Q: The target is a Mos1 transposase HTH domain-containing protein from Bacteroidota.

Target sequence: MNSKLRSSGLGNECPPDEDFVRVYFLQQGSTIMEAVKFFDHYEAKRWSNSDDHVLKNWKRLAWTWIFY

Starting antibody Fv, numbered sequentially along each chain: VH: QVQLVQSGAEVKKPGASVKVSCKVSGYTHDVYIIHWVRQAPGKGLEWMGGFNPEDDSKIYAQKFQGRVTMTEDTSTDTAYMELSSLRSEDTAVYYCATDEIGEHGSIELGPWGQGTLVTVSS VL: QSVVTQPPSVSAAPGQKVTISCSGSSSIIGSNFVSWYQQLPGTAPKLLIYDNSKRASGIPDRFSGSKSGTSATLGITGLQTGDEADYYCGTWDKGIRNWVFGGGTKLTVL

The predicted pose of the binder on its target:
Amino acid sequence: MNSKLRSSGLGNECPPDEDFVRVYFLQQGSTIMEAVKFFDHYEAKRWSNSDDHVLKNWKRLAWTWIFY
Amino acid sequence: QVQLVQSGAEVKKPGASVKVSCKVSGYTHDVYIIHWVRQAPGKGLEWMGGFNPEDDSKIYAQKFQGRVTMTEDTSTDTAYMELSSLRSEDTAVYYCATDEIGEHGSIELGPWGQGTLVTVSS
Amino acid sequence: QSVVTQPPSVSAAPGQKVTISCSGSSSIIGSNFVSWYQQLPGTAPKLLIYDNSKRASGIPDRFSGSKSGTSATLGITGLQTGDEADYYCGTWDKGIRNWVFGGGTKLTVL
């Protein structure tokens, strides 16, 4: 069993806890407004790719969002 | 360590499409975007776009919007770039490349594939 | 639209040093991290320098990078005939969501 099934929103697993997303964005030098946009974007997609598989690592998605 | 091997050279007529493959081998979980860059003979580098394997999202350079499609086959770890409605100006070497995003947000390209020559002639 | 300028060519004898400039606007070069790429004849580009001044793995310390204001510089000392190549600076511009490359500099070692 994957340990990510035991702790919703902690670490890198999707879906993340929104408060953790906001803290992470601030820690990386971004803003709460960008964190809200990021979170709402992936909430609308149910944190899933085009094949409906749940995304693996929200921090990598955030890193891309912040710097690309 | 990470290696990118591209498909062989192609000769196409104007109006056709080309689909270039880029097989990624080795360890890839530090890759954020798989990029496509082309270089016309005797010219500089021109970025075409990128594909994010994490969420299947794409970023296409505005110049190529509507003509380019970037995809991946995860069962074979192969990225694809398809360019349609080819013109003679599309004659170039097409490269795939991986990236890195550093701790301060610096972005760089590499490693690169060996390149695929696409020649468009009537 | 932004233009990043490199000299079209530079040359020097073996053992000498050269610098290659990469100039742009404050919004392109000033605000962003610059990377440098070497393209040997008939080969793909290879990362030399990233984060303005850091050498990529395996790159000897005779290659150096710096950035001041709106200009970035690649330095090569102890020139060897194997350094004869095209050199490109580049940066990601988040505002236009595109890579911005210089036009390239052909280095000839005579």

A: The structures and binding outcomes here are all computer predictions, not measurements.

Q: With the starting design as the reference, what's the likely effect of VL K94->V?

A: Likely a loss in binding. This CDR-L3 lysine hydrogen-bonds to the backbone of target W65 and I66 and lies against target Y68. Valine, short and without a side-chain donor, only grazes target F67.

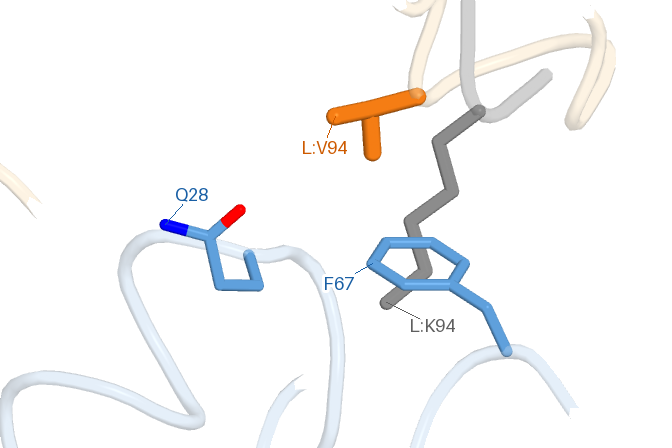
VL K94->V near target Q28 and F67, with the old side chain gray and overlaid on the new pose, the new one orange and target residues blue. Each close-up shows one of several predicted models, with close polar atoms joined by dashes; a bond that most other predictions lack is treated as absent in the text.

Q: Does VH D55->E favour binding or disfavour it?

A: It strongly disfavours it in the prediction. The CDR-H2 aspartate hydrogen-bonds to target Y42 and nestles against target Y42, L55 and L61. Glutamate keeps the charge but only brushes them, and the pose shifts, suggesting that the extra methylene does not fit.

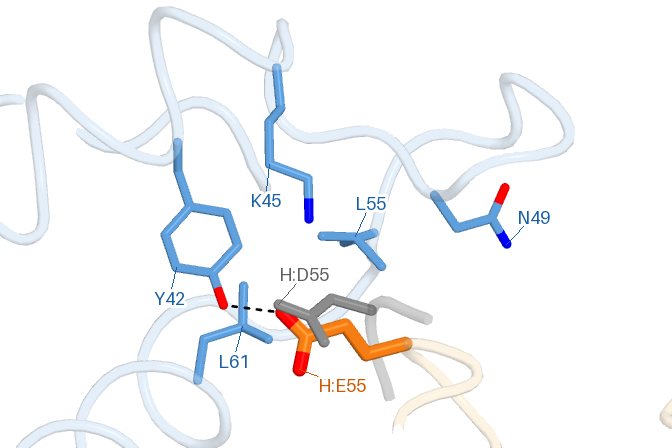
VH D55->E among target Y42, K45, N49, L55 and L61.

Q: Is binding diminished in the VH D56->T variant?

A: Yes, predicted binding is diminished. This CDR-H2 aspartate hydrogen-bonds to target S50, whereas threonine finds no lasting contact, perhaps because its hydroxyl cannot reach as far.

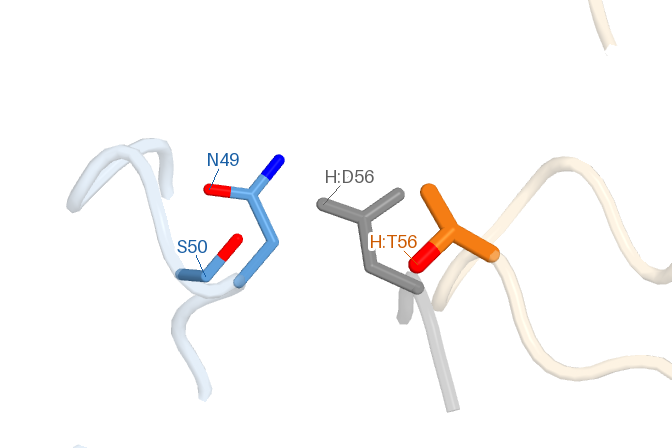
VH D56->T beside target N49 and S50.

Q: Do VH Y32->H and VH I101->R together render the binder less effective?

A: Yes, less effective as modelled. In CDR-H1, histidine loses the tyrosine's packing against target R60 and W63. In CDR-H3, arginine trades the isoleucine's contacts with target W63, F67 and Y68 for a place beside target R60, where like charges may repel. Either substitution could be responsible.

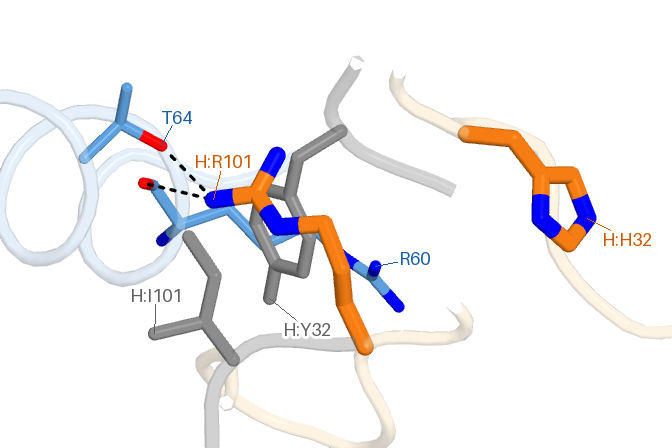
VH Y32->H and VH I101->R with target R60 and T64.

Q: Claim: the VH D56->H variant is a better binder than the reference. Agree or disagree?

A: Agree, it is predicted to bind better, and it becomes the reference. Histidine keeps the hydrogen bond to target S50 and adds packing against target N49 and D51, while VH Y32 gains a hydrogen bond to target R60. Unlike aspartate or threonine, the polar ring seems able both to bond to this target loop and to cover it.

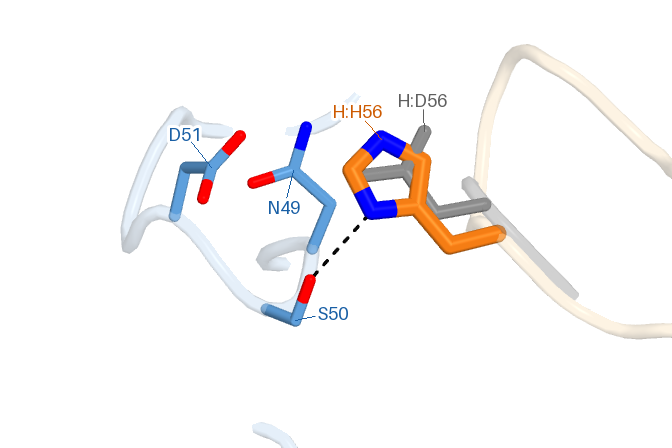
VH D56->H beside target N49, S50 and D51.

Q: Do VH H29->M and VH G102->I leave binding unchanged?

A: No, predicted binding goes down sharply. The backbone hydrogen bond from VH H29 in CDR-H1 to target R60 disappears, as does the CDR-H3 glycine's faint touch on target W63. Neither replacement holds a contact, the pose shifts, and VH H35 loses its bond to target Y68. The two effects cannot be separated.

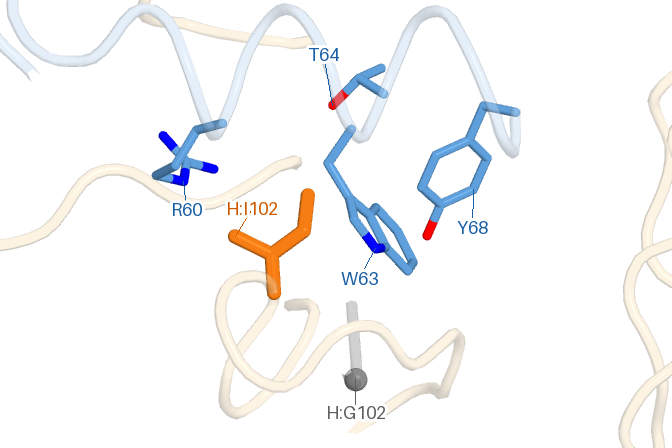
VH G102->I with target R60, W63, T64 and Y68.

Q: What's the likely effect of VH E54->L with VH H104->W?

A: Likely a large loss in binding, with a different pose. In CDR-H2, leucine still meets target L61 but cannot make the glutamate's hydrogen bond to the backbone of target K56. In CDR-H3, the histidine only skims target F67, and tryptophan finds no stable partner. The lost bond, the added bulk or both may matter.

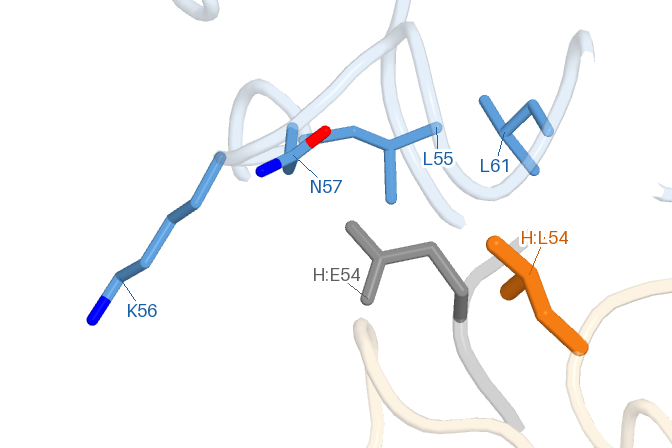
VH E54->L near target L55, K56, N57 and L61.

Q: Does VH V31->L favour binding or disfavour it?

A: It is predicted to disfavour it heavily. This CDR-H1 valine makes a backbone hydrogen bond to target R60, while leucine has only glancing contacts with target N12, N57 and R60. The pose shifts and VH Y32 also releases that arginine, so the larger side chain may unseat the loop.

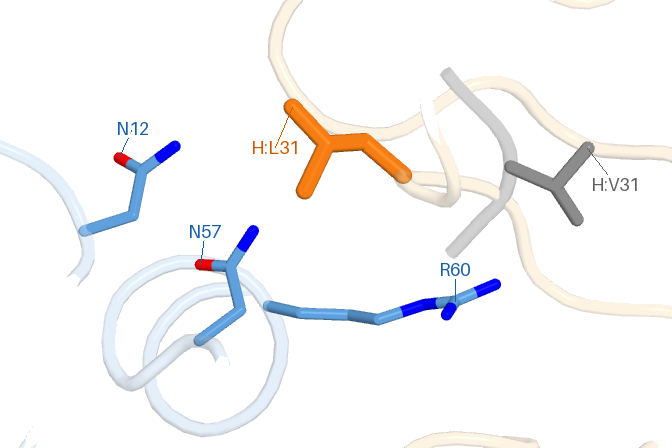
VH V31->L near target N12, N57 and R60.

Q: Is binding diminished in the variant with VH Y32->V and VH I33->V?

A: Yes, computed binding is diminished. In CDR-H1, VH V32 rests against target R60, W63 and T64 but lacks the tyrosine's hydrogen bond to the arginine. VH V33 keeps the isoleucine's contact with target Y68. Elsewhere VH I101 loses its packing against target F67 and Y68, and a new salt bridge from VH E54 to target R60 apparently does not compensate.

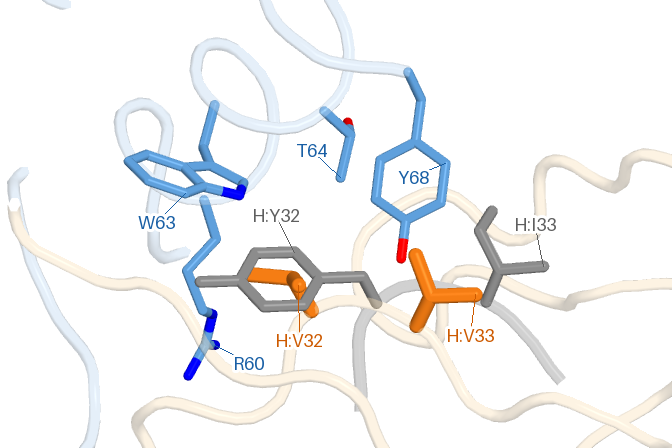
VH Y32->V and VH I33->V with target R60, W63, T64 and Y68.

Q: Do VH Y32->D and VH G105->M render the binder less effective?

A: Yes, it is expected to be less effective. Aspartate loses the tyrosine's hold on target R60, despite its complementary charge. In CDR-H3, methionine reaches target R60 and W63 where glycine only grazes target F67, but VH I101 loses target W63 and VH H35 loses its bond to target Y68.

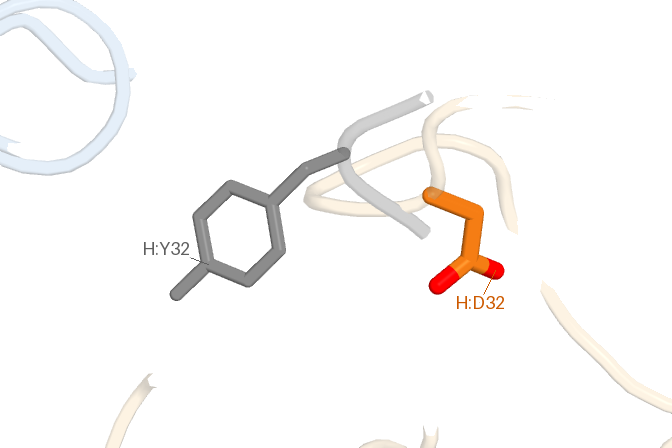
VH Y32->D, with no target residue close enough to draw.

Q: Claim: the VH D99->E variant binds better than the reference. Agree or disagree?

A: Disagree; it is predicted to bind far worse. Both acids hydrogen-bond to target Y68 from CDR-H3, and glutamate adds packing there. Yet the pose shifts, costing VH Y32 its bond to target R60 and VH I101 its contact with target F67. Keeping the bond with a longer side chain may displace the surrounding interface.

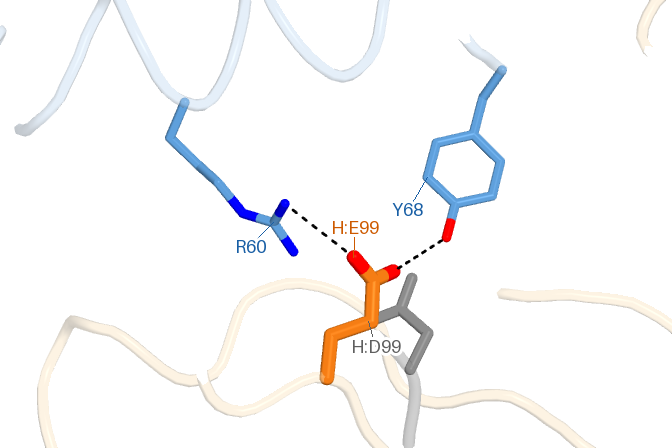
VH D99->E with target R60 and Y68.

Q: Do VH D30->L and VH G102->H leave binding unchanged?

A: No, predicted binding goes up, and both substitutions join VH D56->H in the reference. The CDR-H1 aspartate scarcely meets target R60, whereas leucine makes a backbone hydrogen bond to it, which suggests a better-seated loop. VH H102, like the glycine, only brushes target W63, and VH E54 gains packing against target L55. Neither substitution can be credited alone.

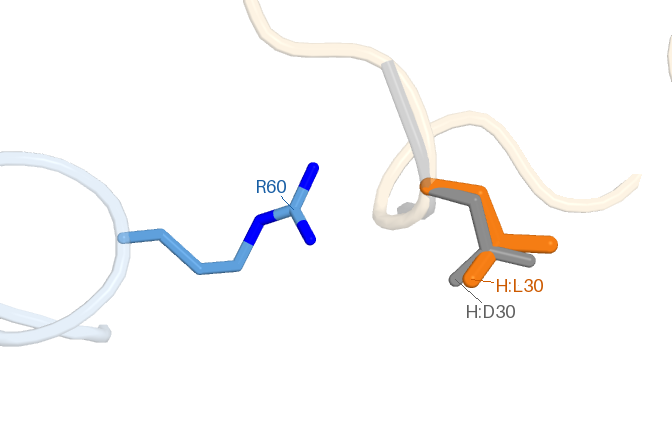
VH D30->L beside target R60.

Q: What's the likely effect of VH V31->E?

A: Likely a loss in binding. Glutamate keeps the valine's backbone hydrogen bond to target R60, but VH H29, L30 and Y32 all lose their bonds to it. Gains elsewhere, including a salt bridge from VH D99 to that arginine, seem insufficient. As with leucine here, a longer side chain may disturb CDR-H1.

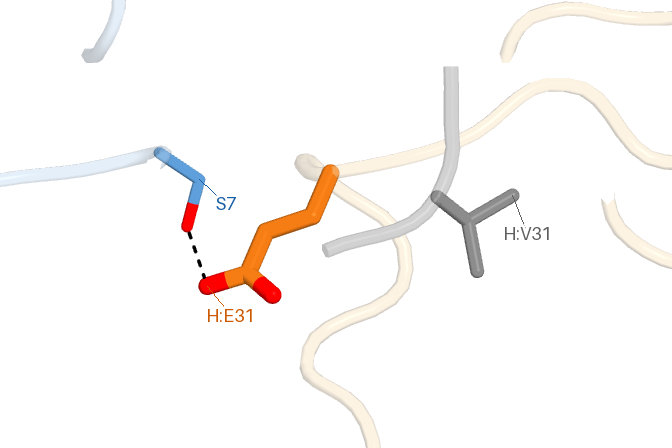
VH V31->E near target S7.

Q: Does VH L30->I with VH I101->D favour binding or disfavour it?

A: The pair greatly disfavours it, as modelled. VH I30 loses the leucine's backbone hydrogen bond to target R60, VH D101 gives up the packing against target W63, F67 and Y68, and the pose shifts. A carboxylate is plausibly a poor match for those rings, though this trial does not isolate it.

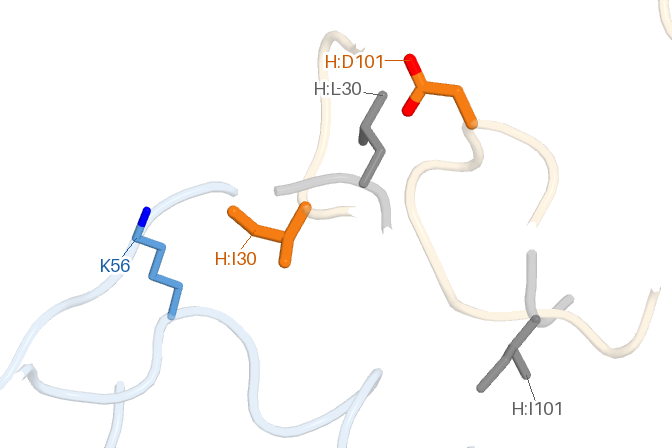
VH L30->I and VH I101->D with target K56.

Q: Is binding diminished with VH I107->L and VL K94->Y?

A: Yes, predicted binding is greatly diminished. The CDR-H3 leucine lies against target F67 and Y68, as isoleucine does. The tyrosine bonds to the backbone of target F67 in place of the lysine's partners, target W65 and I66. The pose shifts, and VH H29, L30 and Y32 lose their bonds to target R60.

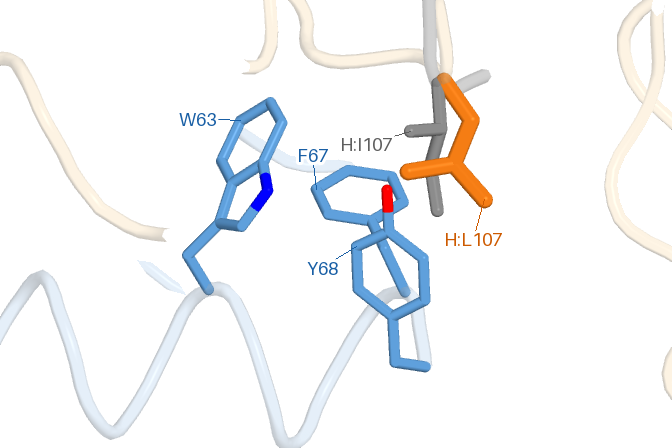
VH I107->L with target W63, F67 and Y68.

Q: Does VH D99->M render the binder less effective?

A: Yes, far less effective in the prediction. Methionine leans on target W63 instead of hydrogen-bonding to target Y68, and the shifted pose breaks CDR-H1 bonds to target R60. Taken with the glutamate trial, this suggests that both aspartate's polarity and its short reach matter.

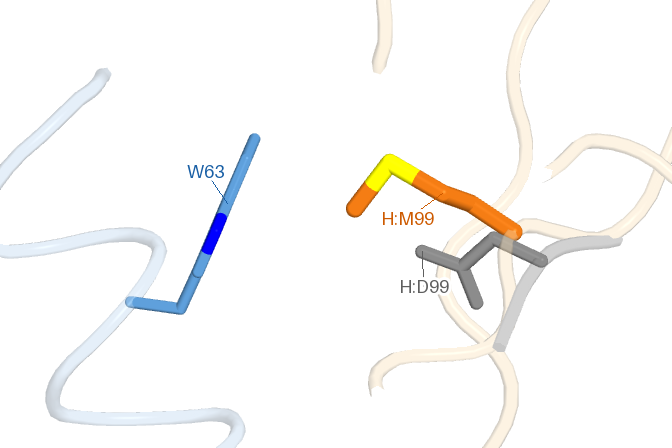
VH D99->M beside target W63.

Q: Claim: the variant with VH I101->V and VL K94->H binds better than the reference. Agree or disagree?

A: Disagree; it is computed to bind far worse. Valine keeps target W63 and Y68 but exchanges target F67 for R60. Histidine bonds to the backbone of target F67 and Y68 rather than W65 and I66, and VH Y32 loses its bond to target R60. These changes do not fully explain so large a loss.

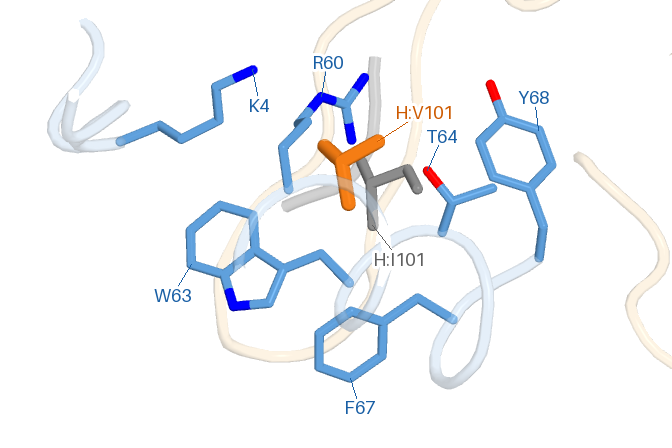
VH I101->V with target K4, R60, W63, T64, F67 and Y68.

Q: Which design is best overall?

A: The one carrying VH D30->L, VH D56->H and VH G102->H. It is predicted to bind better than the start, with a confidently modelled interface.

Its sequence: VH: QVQLVQSGAEVKKPGASVKVSCKVSGYTHLVYIIHWVRQAPGKGLEWMGGFNPEDHSKIYAQKFQGRVTMTEDTSTDTAYMELSSLRSEDTAVYYCATDEIHEHGSIELGPWGQGTLVTVSS VL: QSVVTQPPSVSAAPGQKVTISCSGSSSIIGSNFVSWYQQLPGTAPKLLIYDNSKRASGIPDRFSGSKSGTSATLGITGLQTGDEADYYCGTWDKGIRNWVFGGGTKLTVL

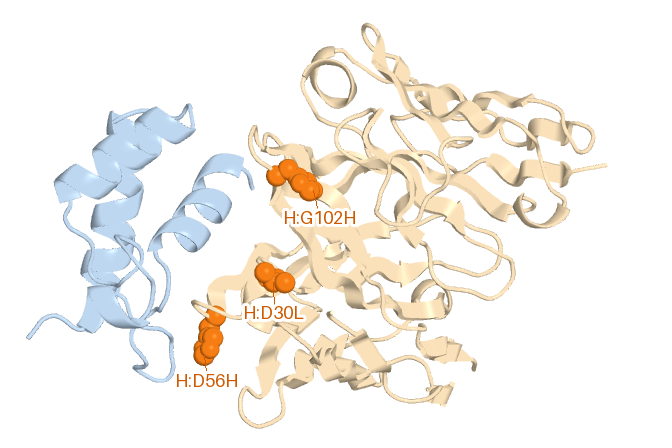
The final complex, with the target pale blue, the binder pale orange and the side chains that differ from the start as orange spheres.

Q: What does this target want from a binder?

A: The predictions favour a CDR-H1 that holds target R60 through backbone hydrogen bonds at VH H29, L30 and V31, with a compact valine at the last of these, and through bonding and packing by VH Y32.

Around target W63, F67 and Y68, they favour hydrophobic side chains at VH I33, I101 and I107. Hydrogen bonds complete this patch: VH H35 and the short acid VH D99 to target Y68, VL W92 to that residue's backbone, and the long donor VL K94 to the backbone of target W65 and I66.

In CDR-H2, they favour VH E54 bonding to the backbone of target K56, the short VH D55 against target Y42, and a polar ring at VH H56 against target N49 and S50.

They disfavour lengthening VH D55, D99 or V31, putting threonine at VH position 56, and making VH D99 or VL K94 nonpolar. Replacing VH Y32 or putting a charge at VH I101 also looks unfavourable, though that rests only on paired substitutions.